The target is the 134R protein of Tanapox virus. Its site is a helical surface that mixes nonpolar side chains with polar groups able to form hydrogen bonds.

Target sequence: MKLYFYCIFFYKIIVTISLNCGIEHNELNNIKNIFFKVRNVVQADDVDHNLRILTPALLNNITVSETCFFIYDMFELYLNDVFVKYTNTALKLNILKSLSSVANNFLAIFNKVKKRRVKKNNVNVLEIKKLLLIDNNCKKLFSEIDIFLTWVMAKI

Starting minibinder, 92 residues: MLEKAKKLFKKLKSGKGKNLRRFAFEVLSYLIKALKNKDDDTDEVIELLKDLIGFIENNSKDDDDDDDDDDDADIIWIIYALKKILKKLEDD

Co-folded model of the target and the binder:
Amino acid sequence: MKLYFYCIFFYKIIVTISLNCGIEHNELNNIKNIFFKVRNVVQADDVDHNLRILTPALLNNITVSETCFFIYDMFELYLNDVFVKYTNTALKLNILKSLSSVANNFLAIFNKVKKRRVKKNNVNVLEIKKLLLIDNNCKKLFSEIDIFLTWVMAKI
Amino acid sequence: MLEKAKKLFKKLKSGKGKNLRRFAFEVLSYLIKALKNKDDDTDEVIELLKDLIGFIENNSKDDDDDDDDDDDADIIWIIYALKKILKKLEDD
């Protein structure tokens, strides 16, 4: 009897720990605060207000079992593609310091959690990556950082 | 755009460029533009990237801690980005 209780209790602890994906809410809030300083400038430069990449339909279809891996792949997509391609816009808008700070915080989180990545190349992230061949979509996905981080905080 | 990146790198090596973060982003900006054009010599881009990464890594460690630095930690991602671009080019 007591042994069964311990097994169930430790299983619940393990499941609860794994559901946070190894990411702390305060780390995500720090990025949101940095991004909030430049949000208005970034969104004013976004010429297509009707286009949205991180739609509710996409985000609601991410299953519980793939949530952490989607998050890790999205961090990598921001680090390798979005921030790189946004550099010219950040120079033009004179917000290079904020881009650098956001990117450094993304990298710090990614480096901490990359050992947890047992699955890569999430299908939804690959579809988003195809959209980034168009430069305006990179600007759009950068402007959606607060949507992404808010969604992550809701899931973990 | 590759020639502009080379000129900026020469200027930095001579000690004229104080702001390593801004220089690294400007070179990255030129490299992104050059990679969109198919007229650039890939081998030259690869060699410039290797030299740039090595220079940035050596000079960020020296940390003249006296600077306002406020921005010195900001080069961590740019080094990561340059290395990712380099690896993609070498795999082609």
């Amino acid at each position: 009897m007591k042994l069964y209780f311990y097994c169930i209790f430790f299983y619940k602890i393990i499941v609860t720990i794994s559901l946070n994906c190894g990411i702390e809410h305060n780390e995500l809030n720090n990025i949101k605060n940095i991004f909030f300083k430049v949000r208005n400038v970034v969104q004013a430069d976004d010429v297509d207000h009707n286009l949205r990449i991180l739609t509710p339909a996409l985000l609601n279809n991410i299953t519980v079992s793939e949530t952490c891996f989607f998050i890790y792949d999205m961090f990598e997509l921001y680090l390798n593609d979005v921030f790189v391609k946004y550099t010219n816009t950040a120079l033009k808008l004179n917000i290079l310091k904020s881009l650098s700070s956001v990117a450094n915080n993304f990298l710090a989180i990614f480096n901490k959690v990359k050992k947890r990545r047992v699955k890569k190349n999430n299908v939804n992230v690959l579809e988003i990556k195809k959209l980034l061949l168009i430069d305006n979509n990179c600007k759009k996905l950068f402007s959606e950082i607060d949507i992404f981080l808010t969604w992550v905080m809701a899931k973990i | 755009m590759l020639e502009k990146a080379k000129k900026l790198f020469k200027k930095l090596k001579s000690g004229k460029g104080k702001n390593l973060r801004r220089f690294a982003f400007e070179v990255l900006s030129y490299l992104i533009k050059a990679l969109k054009n198919k007229d650039d010599d890939t081998d030259e881009v690869i060699e410039l990237l290797k030299d740039l990464i090595g220079f940035i890594e050596n000079n960020s460690k020296d940390d003249d801690d006296d600077d306002d630095d406020d921005d010195d930690a900001d080069i961590i991602w740019i080094i990561y980005a340059l290395k990712k671009i380099l690896k993609k080019l070498e795999d082609d």

All structures and outcomes here are computed predictions, not laboratory measurements. The binder faces the site with helices 2 and 4. Each candidate makes swaps in the running best, initially the starting design. Residues belong to the binder unless marked as the target's.

## Candidate 1

How does Ser29Lys/Lys36Ala fare?

Result: It ranks far worse, with no reliable placement on the target. Ser29 ordinarily hydrogen-bonds to target Asn88, and Lys36 forms a salt bridge with target Asp135. Alanine cannot keep that bridge, and lysine may be too long for serine's spot.

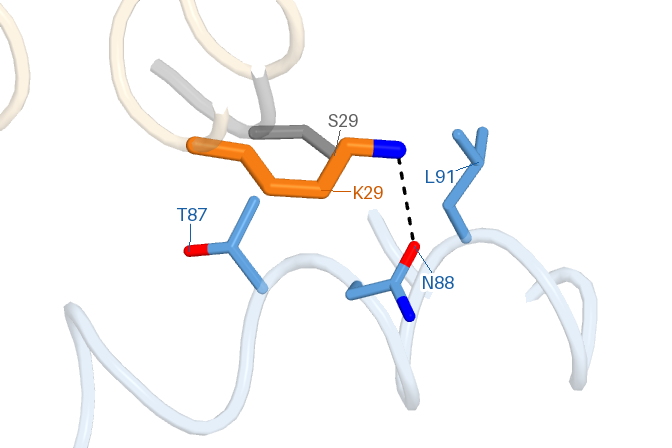
Ser29Lys near target Thr87, Asn88 and Leu91, with the old side chain gray, the new one orange and target residues blue. The close-ups each come from a single predicted structure, whose polar contacts are dashed; the discussion ignores those that don't recur across predictions.

## Candidate 2

What does Arg21Glu/Trp77Val do?

Result: Computed binding goes down sharply, and the pose becomes uncertain. Arg21 only grazes target Ser100, but Trp77 lies against target Phe83, Val84, Ala103 and Asn104 and hydrogen-bonds to the backbone of target Leu79. Losing the broad indole ring is the likelier cause, though neither swap is tested alone.

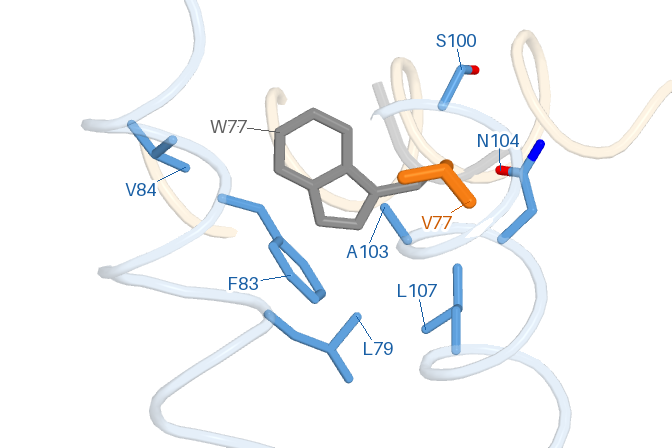
Trp77Val, overlaid on the earlier pose, among target Leu79, Phe83, Val84, Ala103 and Asn104.

## Candidate 3

Where does Phe25Leu/Asp71Val/Lys88Arg rank?

Result: Far lower, without a dependable pose. The swaps remove Phe25's ring from target Thr87, Leu96 and Ser100, and the charge that pairs Asp71 with target Lys97. Either loss could matter, whereas Lys88 hardly reaches target Asp81.

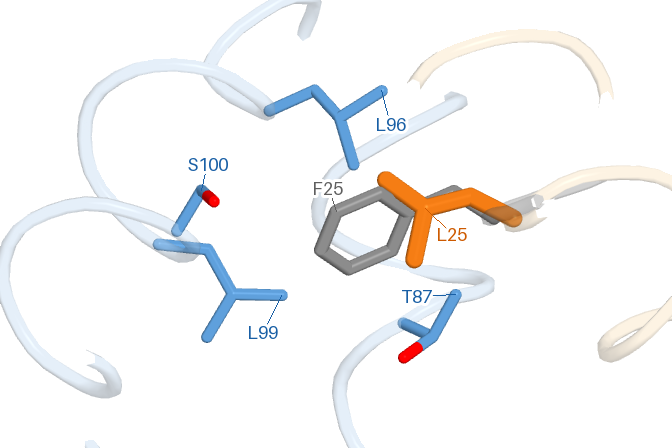
Phe25Leu, overlaid on the earlier pose, beside target Thr87, Leu96, Leu99 and Ser100.

## Candidate 4

How does Lys33Asn/Asp74His compare with the running best?

Result: It ranks worse. Asn33 hydrogen-bonds to target Asn88, which lysine only brushes. His74 keeps the backbone hydrogen bonds to target Ser100 and Asn104 but loses aspartate's side-chain bond to the latter. Histidine's bulk may suit this spot poorly.

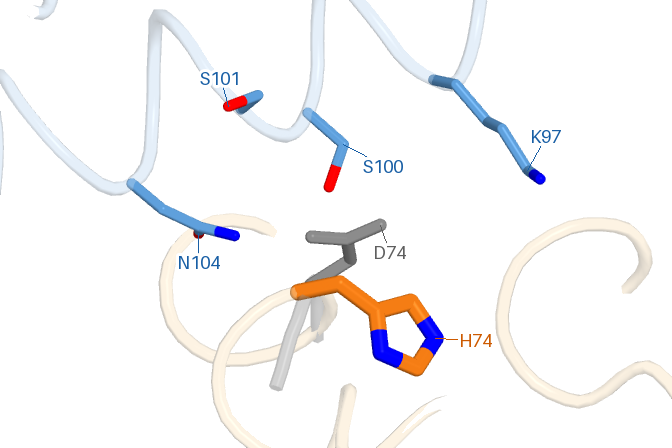
Asp74His beside target Lys97, Ser100 and Asn104.

## Candidate 5

What follows from Arg22Leu/Leu28Met/Ile85Arg?

Result: The candidate is expected to be a much weaker binder, and its placement is unresolved. The original residues only skim the surface: Arg22 at target Leu91 and Leu96, Leu28 at target Thr87, and Ile85 at target Val84. Such faint contacts do not explain the drop.

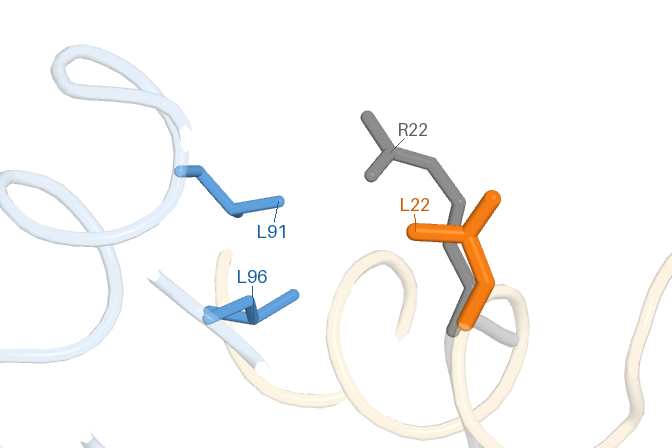
Arg22Leu near target Leu91 and Leu96.

## Candidate 6

What is the effect of Glu26Lys/Tyr80Val/Lys84Arg?

Result: These swaps are expected to reduce affinity greatly, and no convincing pose emerges. Tyr80 rests against target Leu79, Asn80 and Leu107 and hydrogen-bonds to that asparagine, while valine has neither its reach nor its hydroxyl. Changing Lys84, against target Asn80, or Glu26, just within reach of target Leu91, may also contribute.

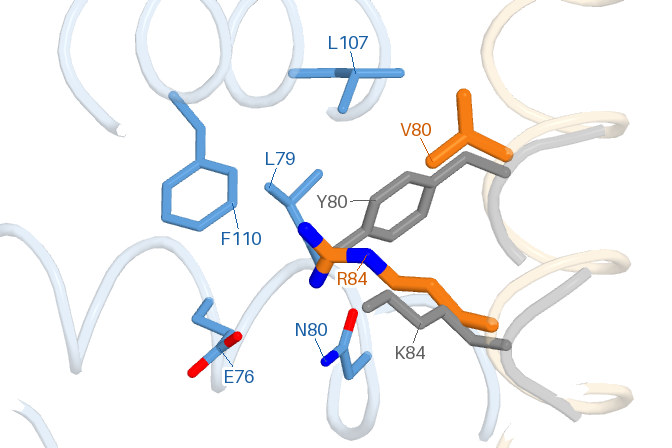
Tyr80Val/Lys84Arg, overlaid on the earlier pose, near target Leu79, Asn80 and Leu107.

## Candidate 7

How does Arg21Leu/Ala24Gly fare?

Result: It ranks better and becomes the running best. Where arginine only grazes target Ser100, Leu21 settles against target Lys97 and Ser100, plausibly because it suits the hydrocarbon stem of that lysine. Position 24 makes no lasting target contact before or after, and Lys84 loses its packing with target Asn80. The gain belongs to the pair of swaps.

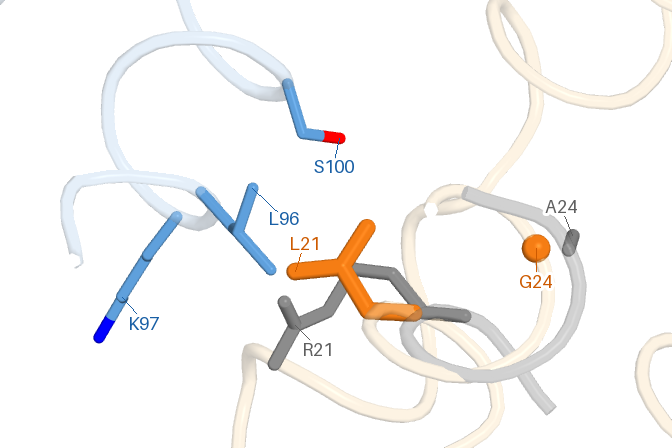
Arg21Leu/Ala24Gly with target Leu96, Lys97 and Ser100.

## Candidate 8

Where does Phe25Leu/Glu26Lys rank?

Result: It ranks far lower and cannot be placed reliably. In the running best, Phe25 spans target Thr87, Leu96, Leu99 and Ser100, a partly nonpolar patch that leucine probably covers less well. Glu26 only brushes target Leu91, but its charge reversal cannot be excluded as a cause.

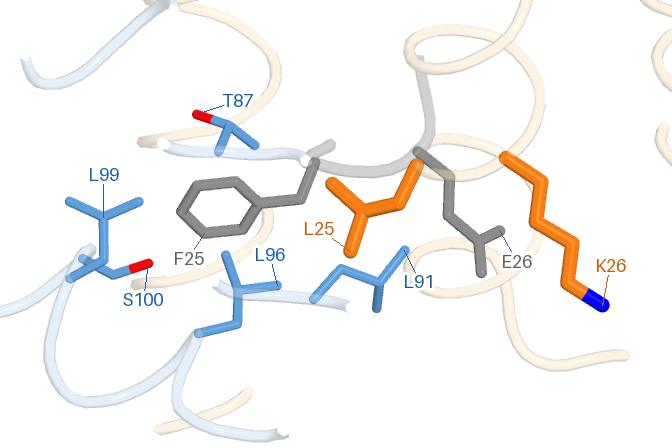
Phe25Leu/Glu26Lys beside target Thr87, Leu91, Leu96, Leu99 and Ser100.

## Candidate 9

What does Lys33Gln/Asp74Ser/Tyr80Glu do?

Result: Computed binding goes down steeply, leaving the pose in doubt. Glutamate would put a charge where Tyr80 meets target Leu79 and Leu107, a likely mismatch. Asp74 bonds to target Ser100 and Asn104 through its backbone, which serine could in principle do too, and Lys33 scarcely reaches target Asn88.

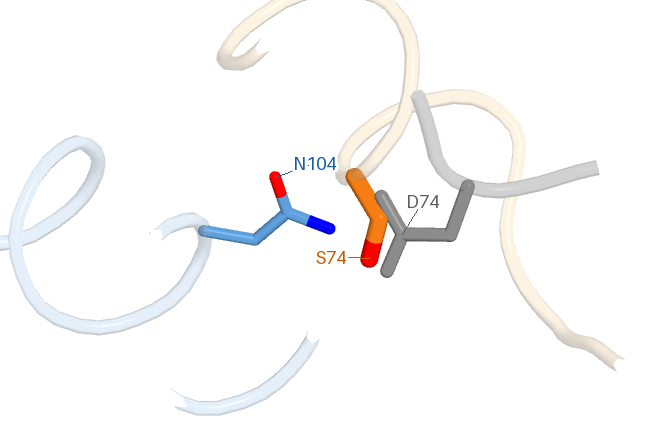
Asp74Ser, overlaid on the earlier pose, beside target Asn104.

## Candidate 10

How does Glu26Asp/Ile76Val compare?

Result: It ranks far worse, with no trustworthy pose. Each swap shortens a side chain by one carbon. Glu26 has only glancing contact with target Leu91, as does Ile76 with target Asn104 and Leu107, so the contacts leave this result unexplained.

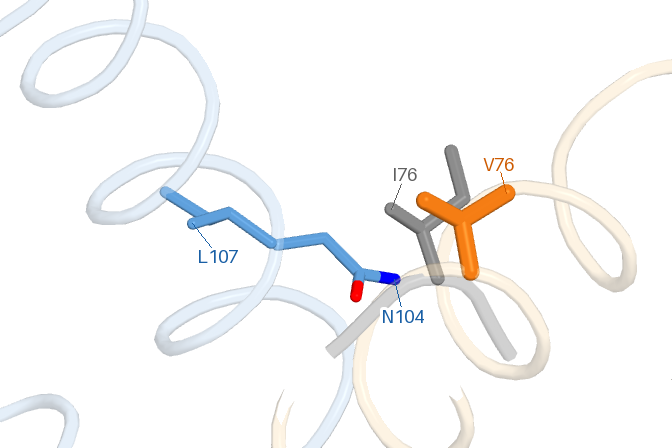
Ile76Val, overlaid on the earlier pose, near target Asn104 and Leu107.

## Candidate 11

What follows from Leu21Ile/Leu28Asn/Ile75Glu?

Result: A much weaker binder is expected. Leu21's close fit with target Lys97 and Ser100 gives way to Ile21 skimming target Leu96 and Ser100. Leu28 leans on target Thr87, whereas polar Asn28 merely grazes target Val84. Position 75 stays marginal at target Asn104. Although Glu26 gains contact with target Leu91, Phe25 loses target Leu99, suggesting that helix 2 fits more loosely overall.

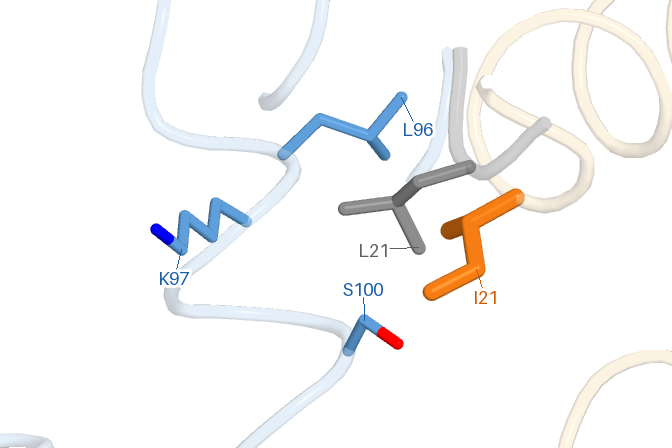
Leu21Ile beside target Leu96, Lys97 and Ser100.

## Candidate 12

What is the effect of Leu21Phe/Asp70Met/Asp74Glu?

Result: The candidate ranks far lower. Phe21 keeps leucine's contacts and adds target Leu96, Lys84 regains target Asn80, and loop position 70 still has no lasting contact. However, Glu74 retains the backbone hydrogen bond to target Ser100 while losing that to target Asn104, which may outweigh the extra packing.

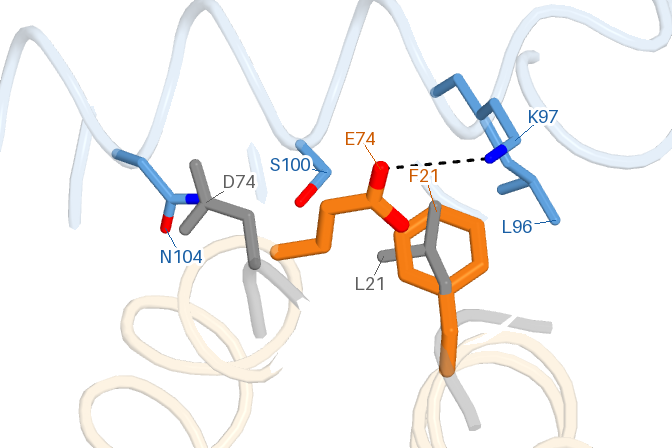
Leu21Phe/Asp74Glu with target Leu96, Lys97, Ser100 and Asn104.

## Candidate 13

How does Leu28Tyr/Ile76Thr fare?

Result: The pair is expected to reduce affinity markedly, and the binder's placement is unclear. Tyrosine may crowd the space where Leu28 meets target Thr87. Threonine adds polarity where Ile76 lightly touches target Asn104 and Leu107.

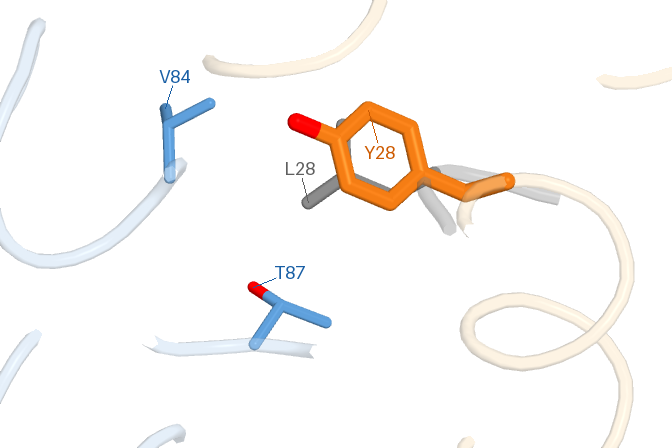
Leu28Tyr near target Val84 and Thr87.

## Candidate 14

Where does Asp70Gly/Asp71Trp/Lys84Gln rank?

Result: Far lower, with no settled pose. In the running best, Asp70 has no regular target partner, Asp71 only brushes target Lys97, and Lys84 hardly meets target Asn80. These contacts offer no clear explanation.

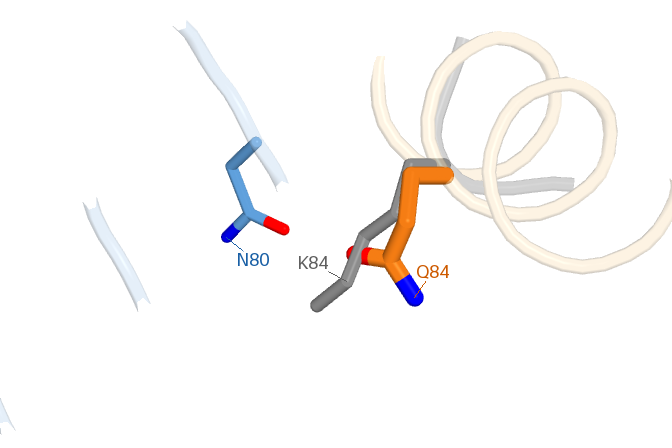
Lys84Gln, overlaid on the earlier pose, beside target Asn80.

## Candidate 15

What does Asp69Phe/Asp74Asn/Ile75Thr do?

Result: Computed binding goes up, and all three swaps join the running best. Asn74, uncharged but similar in size to aspartate, keeps the backbone hydrogen bonds to target Ser100 and Asn104. Loop position 69 has no persistent contact either way, and Thr75 gives up isoleucine's faint touch on target Asn104. Elsewhere, Glu26 now rests against target Leu91. Removing charge from a very acidic stretch of the binder may help, but no single swap can be credited.

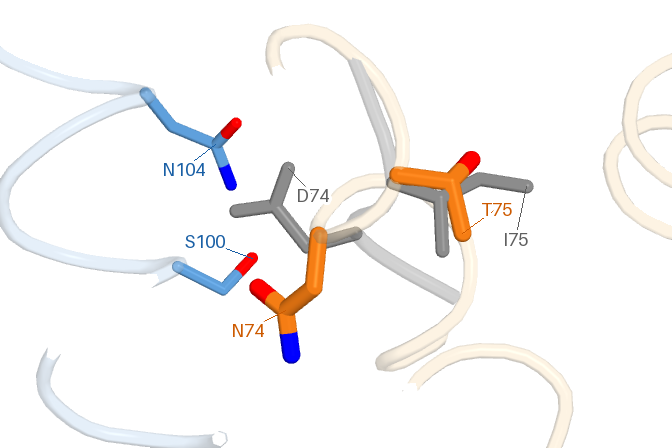
Asp74Asn/Ile75Thr near target Ser100 and Asn104.

## Candidate 16

How does Asn37Asp/Leu48Val compare?

Result: It ranks far worse. Neither position 37 in helix 2 nor position 48 in helix 3 consistently touches the target, before or after. The contacts give no reason, though the binder's own fold may suffer.

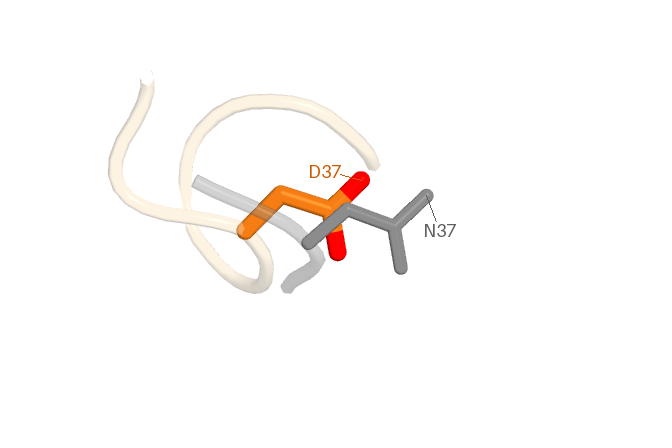
Asn37Asp, with no target residue close enough to draw.

## Candidate 17

What follows from Phe55Tyr/Ile76Pro?

Result: Computed binding goes down by a wide margin. Position 55 in helix 3 stays outside the interface, and Pro76 presses against target Asn104, which isoleucine only skims. Proline lacks a backbone amide hydrogen, so it may distort helix 4 just before Trp77.

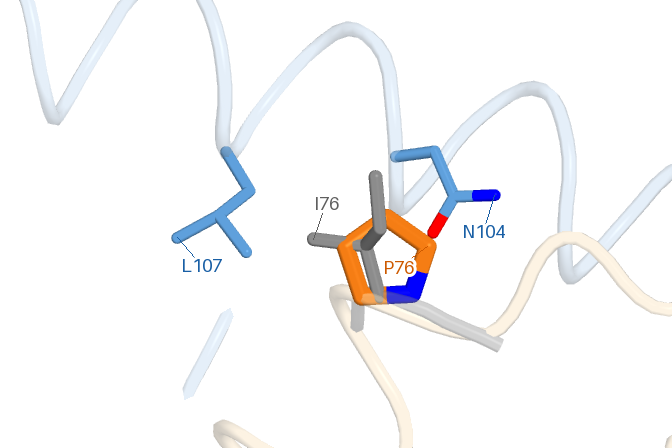
Ile76Pro beside target Asn104 and Leu107.

## What the target wants

The overall best is candidate 15, which carries Arg21Leu/Ala24Gly/Asp69Phe/Asp74Asn/Ile75Thr. It ranks far better than the start, and its interface is predicted with confidence.

Final sequence: MLEKAKKLFKKLKSGKGKNLLRFGFEVLSYLIKALKNKDDDTDEVIELLKDLIGFIENNSKDDDDDDDFDDDANTIWIIYALKKILKKLEDD

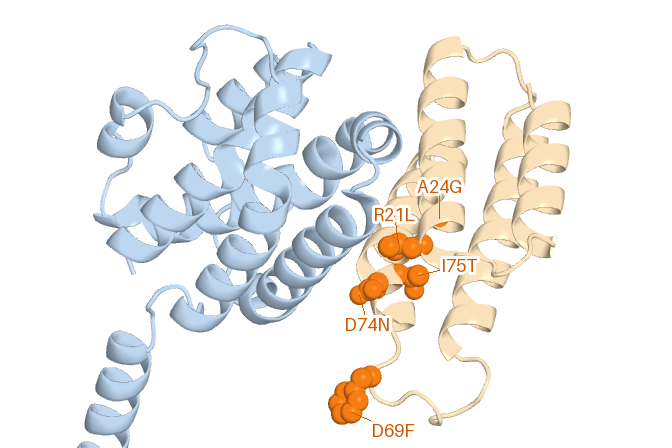
The whole final complex, with the target pale blue, the binder pale orange and side chains that differ from the start as orange spheres.

On helix 2, the predictions favor leucine at 21 against target Leu96, Lys97 and Ser100, and an aromatic ring at 25 across target Thr87, Leu91, Leu96, Leu99 and Ser100. Medium-sized nonpolar Leu28 and Ile32 cover target Thr87 and Val84, while Arg22 and Glu26 lean on target Leu96 and Leu91, respectively. Small, polar Ser29 hydrogen-bonds to target Asn88, and positive Lys36 pairs with target Asp135.

On helix 4, they favor a compact asparagine or aspartate at 74, its backbone bonded to target Ser100 and Asn104. Large aromatics that also hydrogen-bond cover the neighboring surface: Trp77 around target Leu79, Phe83, Val84, Ala103 and Asn104, and Tyr80 at target Leu79, Asn80 and Leu107.

Because every candidate combines swaps, these preferences remain inferences. The predictions argue against shrinking the aromatics at 25, 77 and 80, giving up the polar contacts at 29 and 36 together, enlarging 74, replacing the leucines at 21 and 28, or putting proline in helix 4.